# Nanobody substitutions against a RelE/ParE family toxin

The starting design was a 117-residue nanobody directed at a type II toxin-antitoxin system RelE/ParE family toxin from Paenibacillaceae. All structures and binding outcomes here were computed, with none measured experimentally.

Target sequence: MDWTYSSTKKMQRLLKGLNKRAPSVYAEILNRQQRIVADPDQGYSLSGDLREFRSYDFKHQGIAIRICYVCNERDAHIVFVYCGTRENFYKDVKNYLFH

Starting nanobody: QVQLVESGGGLVQAGGSLRLSCAASGIFFRLVTMAWYRQDPGKQRALVARITKSEITTYDDSVKGRFTISRDNAKNTVHLQMNSLKPEDTAVYYCNADDNREAEEYWGQGTQVTVSS

The predicted pose of the binder on its target:
């Protein structure tokens, strides 16, 4: 199955800022996004209020990073919604989604 | 303790075949993405083939049609069937496991593949 993808405006802003501040982290996130696009089942479903979302977690230079996305199976389309450190993920994503 | 142990490398003539195997222990094998990478002297490791837990495969363009990655979840092994080998396939091949849920990546010690003309 060939997946298409897009990013929310917030995710686009996060990536743009990351490219300026930490270009090696930015490049690795792009690489991992392509892994997700190849097969979104590599990530895992979140729980609770975020159960519609999937997470793809990895380490880069000792830092645990999480990419959050939603899959529309009917349209074979992925929407990337957030990326950040694993430690503050739930707080940051809830704040992002409601503000 | 996670261990990835490669086997099946060696010397083979051009046009020949090899089958690499990687035995994994200490991980939930059926939940991880497995891959084979190659390393040339002085270069970073490069993806050769990847297989997800859903058995979706990705291949480097230079090996498509010649190499096949497969996994055996009952035996916790991943294989790379290497056919129509060329001298440029000569490299150290590494088994890789990407445990996304734990945000961990594991590597084997590598196995040498040498293809003579």
């Amino acid at each position: 199955m060939d997946w298409t993808y897009s990013s929310t405006k917030k995710m686009q802003r996060l990536l743009k800022g990351l490219n300026k501040r930490a270009p090696s982290v930015y490049a690795e996130i792009l690489n991992r996004q392509q892994r997700i696009v190849a097969d979104p089942d590599q990530g895992y479903s979140l729980s609770g209020d975020l159960r519609e979302f999937r997470s793809y977690d990895f380490k880069h230079q000792g830092i645990a990073i999480r990419i959050c996305y939603v899959c529309n199976e009917r349209d074979a389309h992925i929407v990337f919604v957030y990326c950040g450190t694993r430690e503050n993920f739930y707080k940051d994503v809830k704040n992002y989604l409601f503000h | 303790q996670v261990q990835l142990v490669e086997s099946g490398g060696g010397l083979v003539q051009a046009g020949g075949s090899l089958r690499l195997s990687c035995a994994a222990s200490g991980i939930f094998f059926r939940l991880v993405t497995m891959a084979w990478y190659r390393q040339d002297p002085g270069k970073q490791r490069a993806l050769v083939a990847r297989i997800t837990k859903s058995e979706i495969t990705t291949y480097d363009d230079s090996v498509k049609g010649r190499f096949t990655i497969s996994r055996d979840n009952a035996k916790n092994t991943v294989h790379l069937q290497m056919n129509s080998l060329k001298p440029e396939d000569t490299a150290v091949y590494y088994c890789n496991a990407d445990d996304n849920r734990e945000a961990e990546e594991y590597w084997g010690q590598g196995t040498q593949v040498t293809v003579s003309s």

Numbering is sequential along each chain and follows no antibody scheme. The nanobody's CDR2 lay against target D39, D41 and Q42, with CDR1 also reaching Q42. CDR3 spanned the target's helical R32 and R35, its Y56–K59 strand, Y44 and R86. Substitutions are always in the nanobody, and each variant was compared with its parent, the best design at that point.

## 1. D98->E

D98 in CDR3 formed salt bridges with target R32 and R35 and a hydrogen bond to target Y56. The variant's predicted binding outperformed the parent's, and it became the new parent.

E98 kept both salt bridges without the Y56 bond. Nanobody N100 and E102 gained backbone hydrogen bonds to target D57 and R86, respectively, although some other contacts were lost. The longer acid may have reached the arginines while letting the loop settle better.

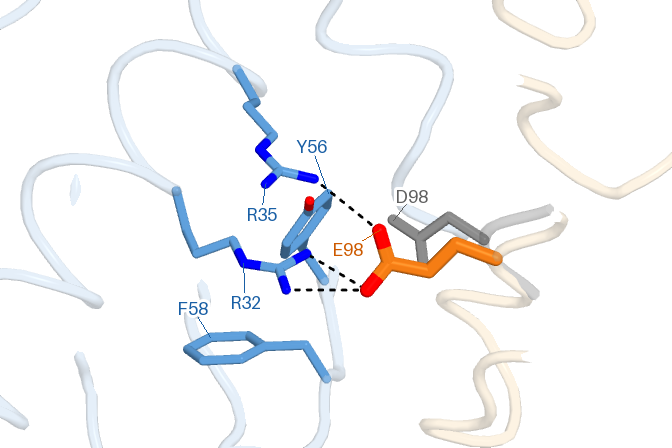
D98->E beside target R32, R35 and Y56, with the old side chain gray, the new one orange and target residues blue. These views use one predicted model apiece and draw its polar contacts as dashes; the text counts only contacts that most of the models share.

## 2. I56->V

I56 in CDR2 packed against target D39. With valine, the nanobody was predicted to hold the target about as firmly, and the parent was retained. V56 made the same contact, suggesting that isoleucine's extra carbon contributed little.

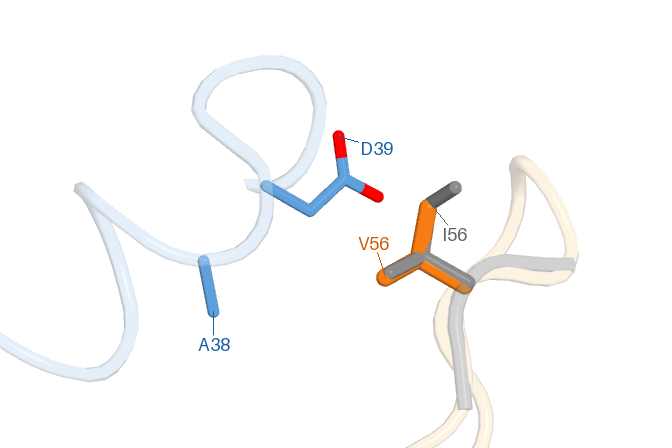
I56->V with target A38 and D39.

## 3. E98->Y

E98 paired with target R32 and R35. The predicted result of tyrosine here was poorer binding. Y98 packed against target Y56 and hydrogen-bonded to the D57 backbone, but the salt bridges disappeared and nanobody N100 shifted toward target Q42 and Y44. Aromatic packing apparently could not replace charge pairing.

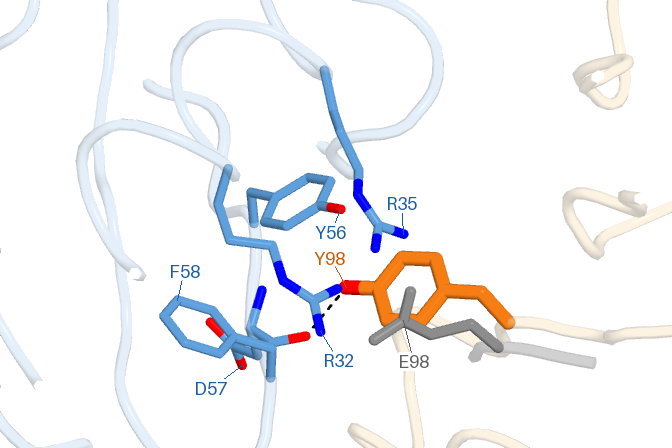
E98->Y with target R32, R35, Y56 and D57.

## 4. N100->L

N100 in CDR3 rested on target Y56 and bonded to the target D57 backbone through both its side chain and its own backbone. The leucine variant fell far below the parent in predicted binding and could not be placed reliably. Leucine is similar in size but lacks the amide, which probably anchored the loop to the strand.

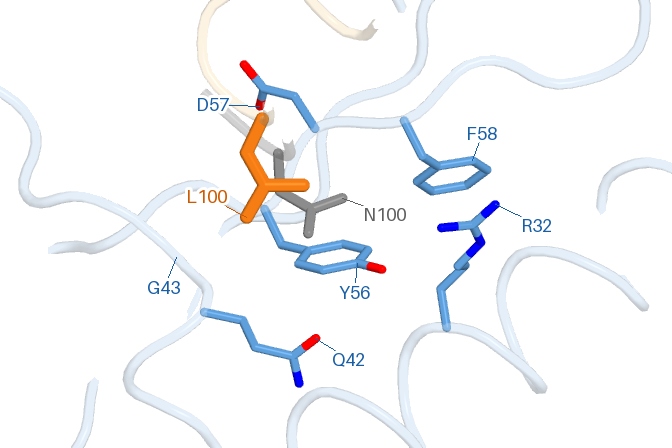
N100->L with target Q42, Y56, D57 and F58.

## 5. K53->Y + N100->M

K53 in CDR2 touched target D41 and hydrogen-bonded to its backbone, while N100 engaged target Y56 and D57. Together, the substitutions gave much poorer predicted binding, with no dependable pose. Loss of the amide would fit the leucine result, but the two effects could not be separated.

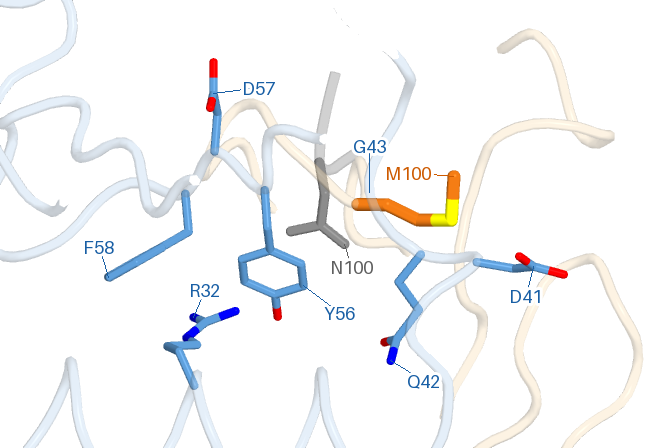
N100->M laid onto the parent's pose, with target Q42, Y56, D57 and F58.

## 6. S54->R

S54 in CDR2 hydrogen-bonded to target D41. With arginine, the modelled nanobody held the target less firmly. R54 merely lay against D41, and nanobody E102 lost its backbone bond to target R86. The short hydroxyl seemed better placed for this aspartate than a long, flexible cation.

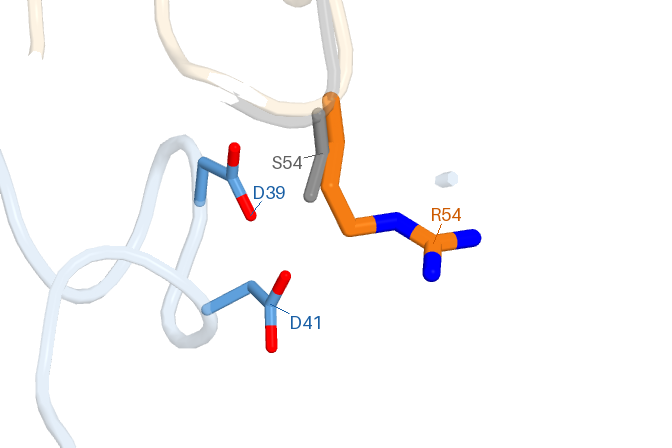
S54->R with target D39 and D41.

## 7. R50->E + R101->M

R50 in CDR2 packed against target R35 despite their like charges, and R101 in CDR3 lay on target Y44. The variant's predicted binding was far weaker than the parent's.

E50 formed a salt bridge with target R35, but nanobody E98 lost its own, while M101 still touched target Y44. The acids may have competed for one arginine, or methionine may have suited the aromatic ring less well. Neither substitution was tested alone.

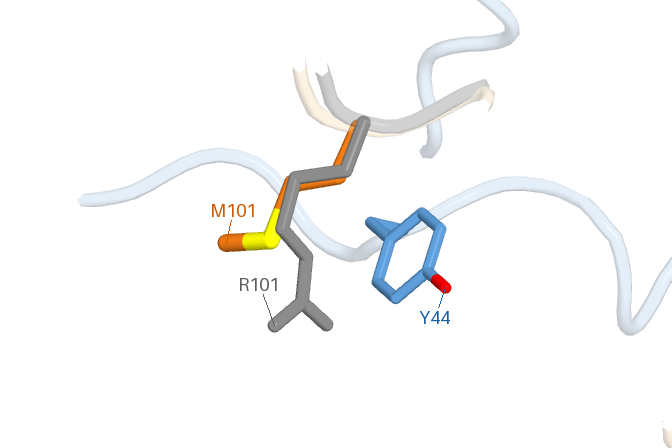
R101->M with target Y44.

## 8. E98->A

E98 bridged to target R32 and R35. For alanine, the prediction was much poorer binding and no trustworthy placement. Together with the tyrosine result, this suggested that the arginines needed an acidic partner at this position.

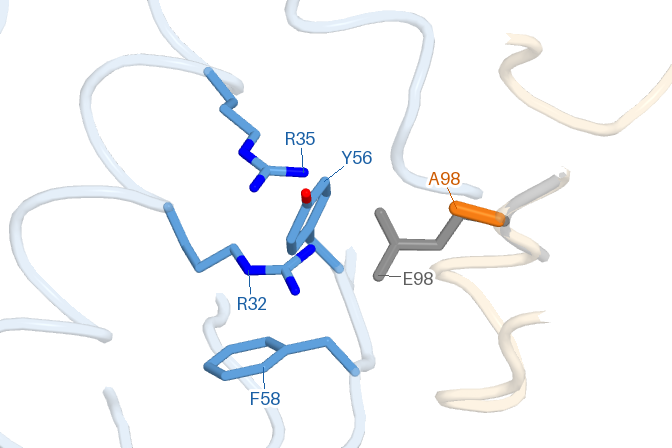
E98->A laid onto the parent's pose, with target R32, R35 and Y56.

## 9. E104->K

E104 in CDR3 formed a salt bridge with target K59. With lysine, the nanobody was predicted to hold the target more firmly, and the substitution was carried forward. K104 made no persistent target contact, and nanobody E102 lost its backbone bond to target R86. These contacts did not explain the gain, though the salt bridge was evidently dispensable.

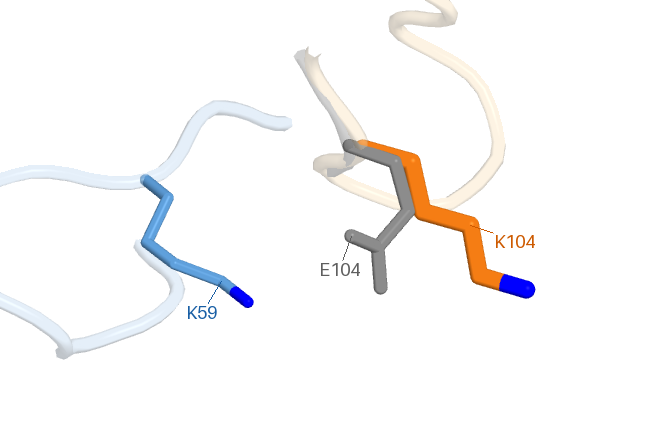
E104->K with target K59.

## 10. S54->R

S54 still hydrogen-bonded to target D41 when arginine was tried in the K104 parent. The variant again underperformed in predicted binding. This time R54 packed against target D39 and D41 and formed a salt bridge with D41. Even with charge pairing, arginine appeared to fit less well than serine.

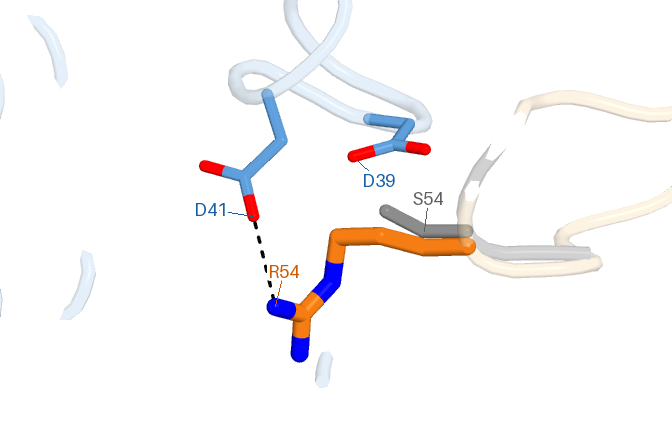
S54->R with target D39 and D41.

## 11. R50->S + R101->G

R50 and R101 rested on target R35 and Y44, respectively. The computed outcome for the pair was much poorer binding, with the pose left uncertain. Shortening both side chains presumably removed packing, and glycine may have loosened CDR3, but their separate costs were unknown.

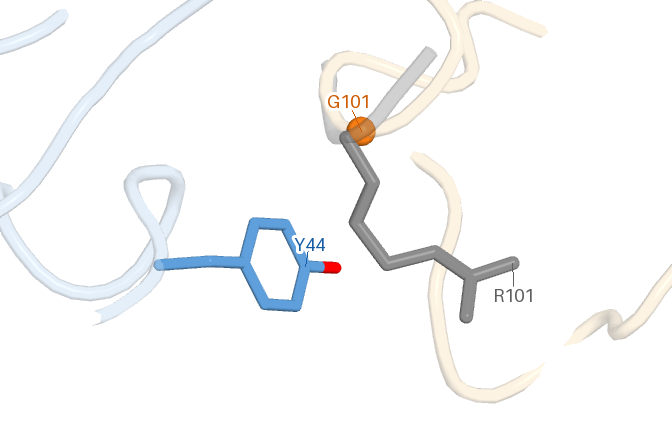
R101->G laid onto the parent's pose, with target Y44.

## 12. K53->N + I56->R

In this parent, K53 hydrogen-bonded to target Y44 and the D41 backbone, and I56 touched target D39. With both replaced, the predicted hold was far weaker and no reliable complex emerged. Asparagine may have been too short, or arginine too bulky despite the nearby acid.

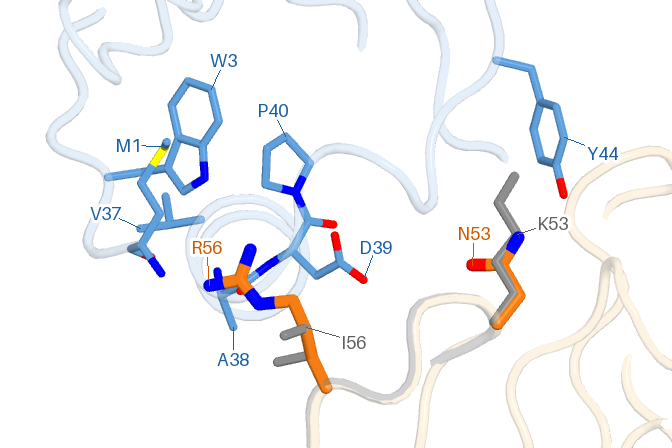
K53->N + I56->R laid onto the parent's pose, with target A38, D39, P40 and Y44.

## 13. V32->N + E102->R

V32 in CDR1 had no lasting target contact, and E102 in CDR3 only grazed target R86. The variant surpassed the parent in predicted binding, and both substitutions were carried forward.

N32 also made no stable contact, while R102 hydrogen-bonded to target R86 through its backbone. Glutamate had made that bond in an earlier parent, so it did not require arginine. A change in loop shape was possible, but neither substitution could be credited alone.

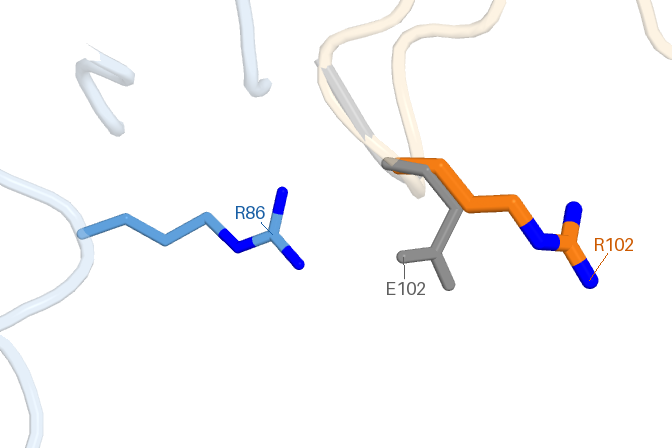
E102->R with target R86.

## 14. T52->I

T52 in CDR2 hydrogen-bonded to target D39 and packed against D39 and Q42. Isoleucine brought much poorer predicted binding and no credible pose. It preserved the branching but replaced the hydroxyl with hydrocarbon, probably leaving the aspartate without its partner in a tight polar site.

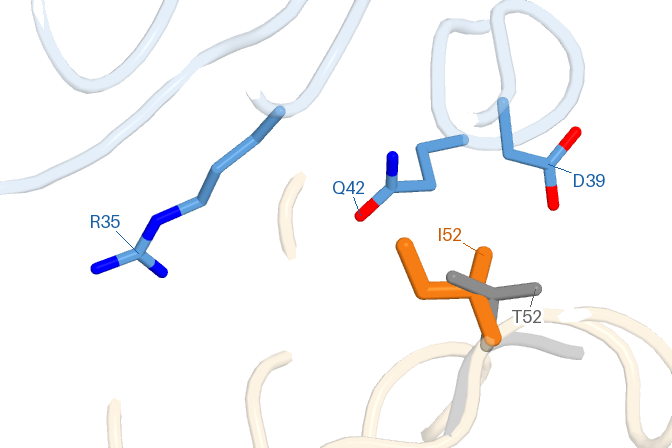
T52->I laid onto the parent's pose, with target R35, D39 and Q42.

## 15. R101->Y

R101 lay against target Y44. With tyrosine, the nanobody was expected to hold the target far less firmly, and its placement was unresolved. Every variant lacking R101 had fared poorly, and this one isolated the position. Arginine may have offered a cation–aromatic interaction and a favorable charge near target D41 and D57.

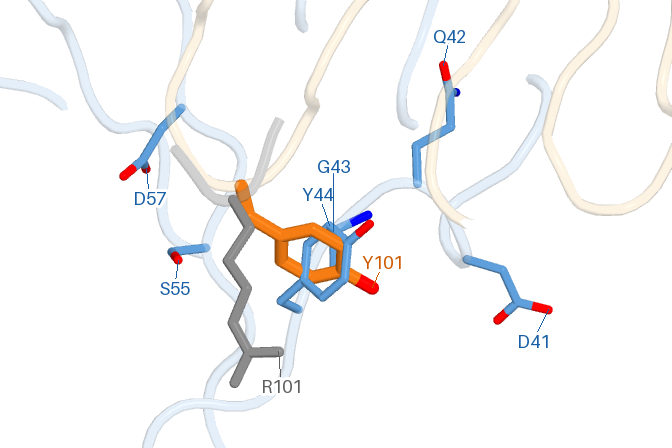
R101->Y laid onto the parent's pose, with target D41, Y44, S55 and D57.

## 16. N100->Y

N100 contacted target Y56 and the D57 backbone. The tyrosine variant's predicted binding fell far short of the parent's, without a well-defined pose. Like leucine and methionine, tyrosine lacked the compact amide that seemed to secure this strand.

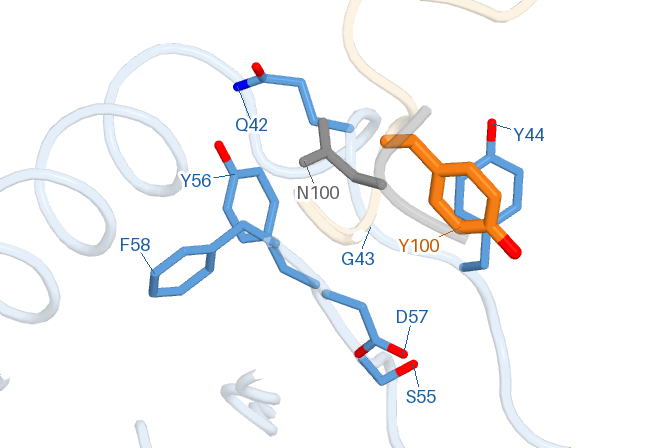
N100->Y laid onto the parent's pose, with target Y44, Y56, D57 and F58.

## 17. A103->P

A103 in CDR3 packed against target D57 and F58. Proline left predicted binding essentially unaffected, so alanine was retained. P103 kept those contacts and also reached target A64 and R86. The site apparently accommodated a compact ring without benefiting from it.

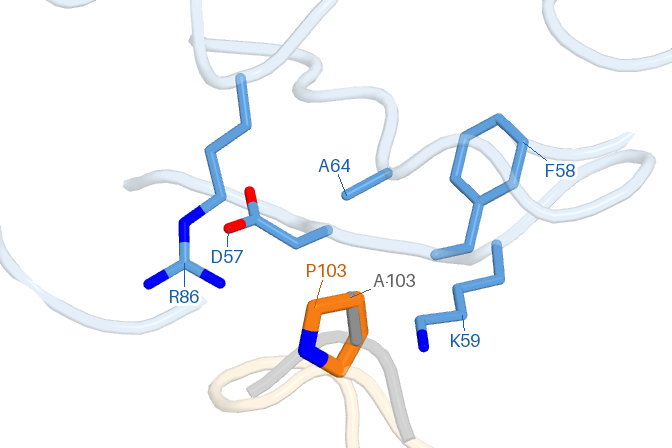
A103->P with target D57, F58, A64 and R86.

## 18. T33->S + A103->G

T33 in CDR1 hydrogen-bonded to target Q42, and A103 sat on target D57 and F58. With both shortened, the modelled hold was far weaker. S33 kept its bond, whereas G103 only brushed target D57, F58 and K59. Lost packing or added flexibility at 103 was plausible, although a cost from serine could not be excluded.

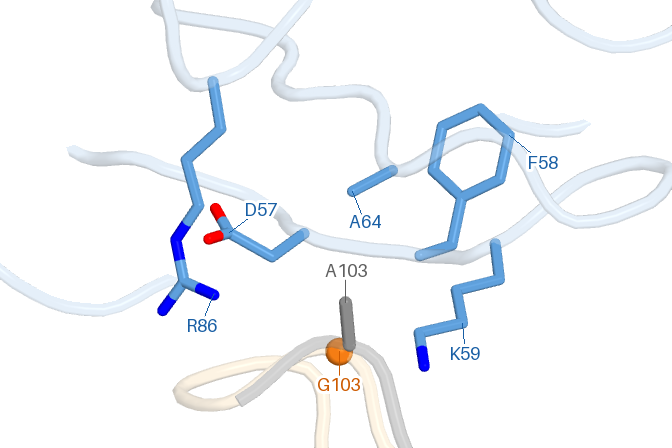
A103->G with target D57, F58 and K59.

## 19. A103->Y

A103 presented only a methyl side chain to target D57 and F58. The tyrosine variant greatly underperformed the parent in predicted binding. Y103 additionally touched target K59, A64 and R86, but nanobody L31 lost its backbone bond to target Y44. The large ring probably shifted the nanobody, so broader contact did not mean a better fit.

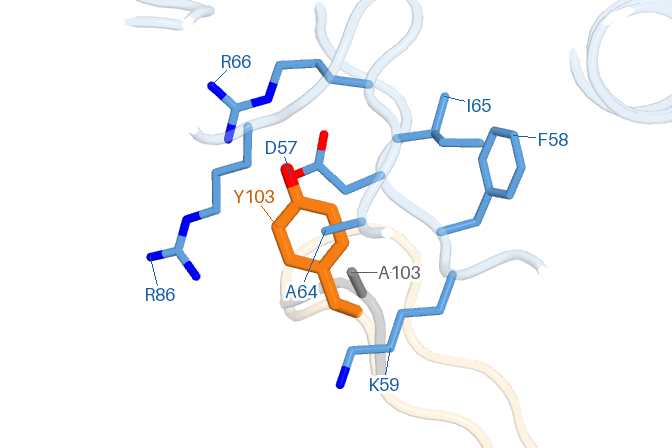
A103->Y with target D57, F58, K59, A64 and R86.

## Final design and target preferences

The best design was variant 13, carrying V32->N + D98->E + E102->R + E104->K. Its interface was modelled with confidence, and its predicted binding was far better than that of the starting design.

Final nanobody: QVQLVESGGGLVQAGGSLRLSCAASGIFFRLNTMAWYRQDPGKQRALVARITKSEITTYDDSVKGRFTISRDNAKNTVHLQMNSLKPEDTAVYYCNAEDNRRAKEYWGQGTQVTVSS

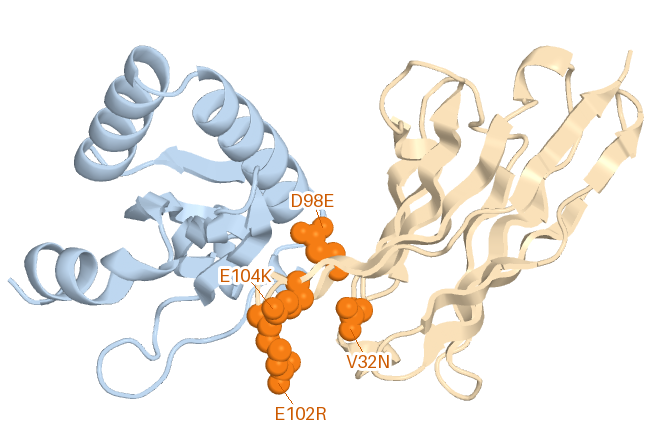
The final complex, with the target pale blue, the nanobody pale orange and the side chains that differ from the start as orange spheres.

In CDR3, the predictions favored an acid at 98, preferably glutamate, facing target R32 and R35. They also favored asparagine at 100 for the target D57 backbone, arginine at 101 against target Y44, and compact alanine or proline at 103 against target D57 and F58. In CDR2, they favored small hydroxyl side chains at 52 and 54 for target D39 and D41, and accepted isoleucine or valine at 56.

Nanobody R50, K53 and T33 appeared prudent to keep, although each was changed only in combination, and N32 and R102 were supported only as a pair. Lysine was preferred to glutamate at 104 even though it ended up near target K59, so charge matching alone was a poor guide. The predictions argued against removing the acid at 98, placing hydrophobic residues at 52 or 100, using tyrosine at 101, and adding large side chains at 54 or 103.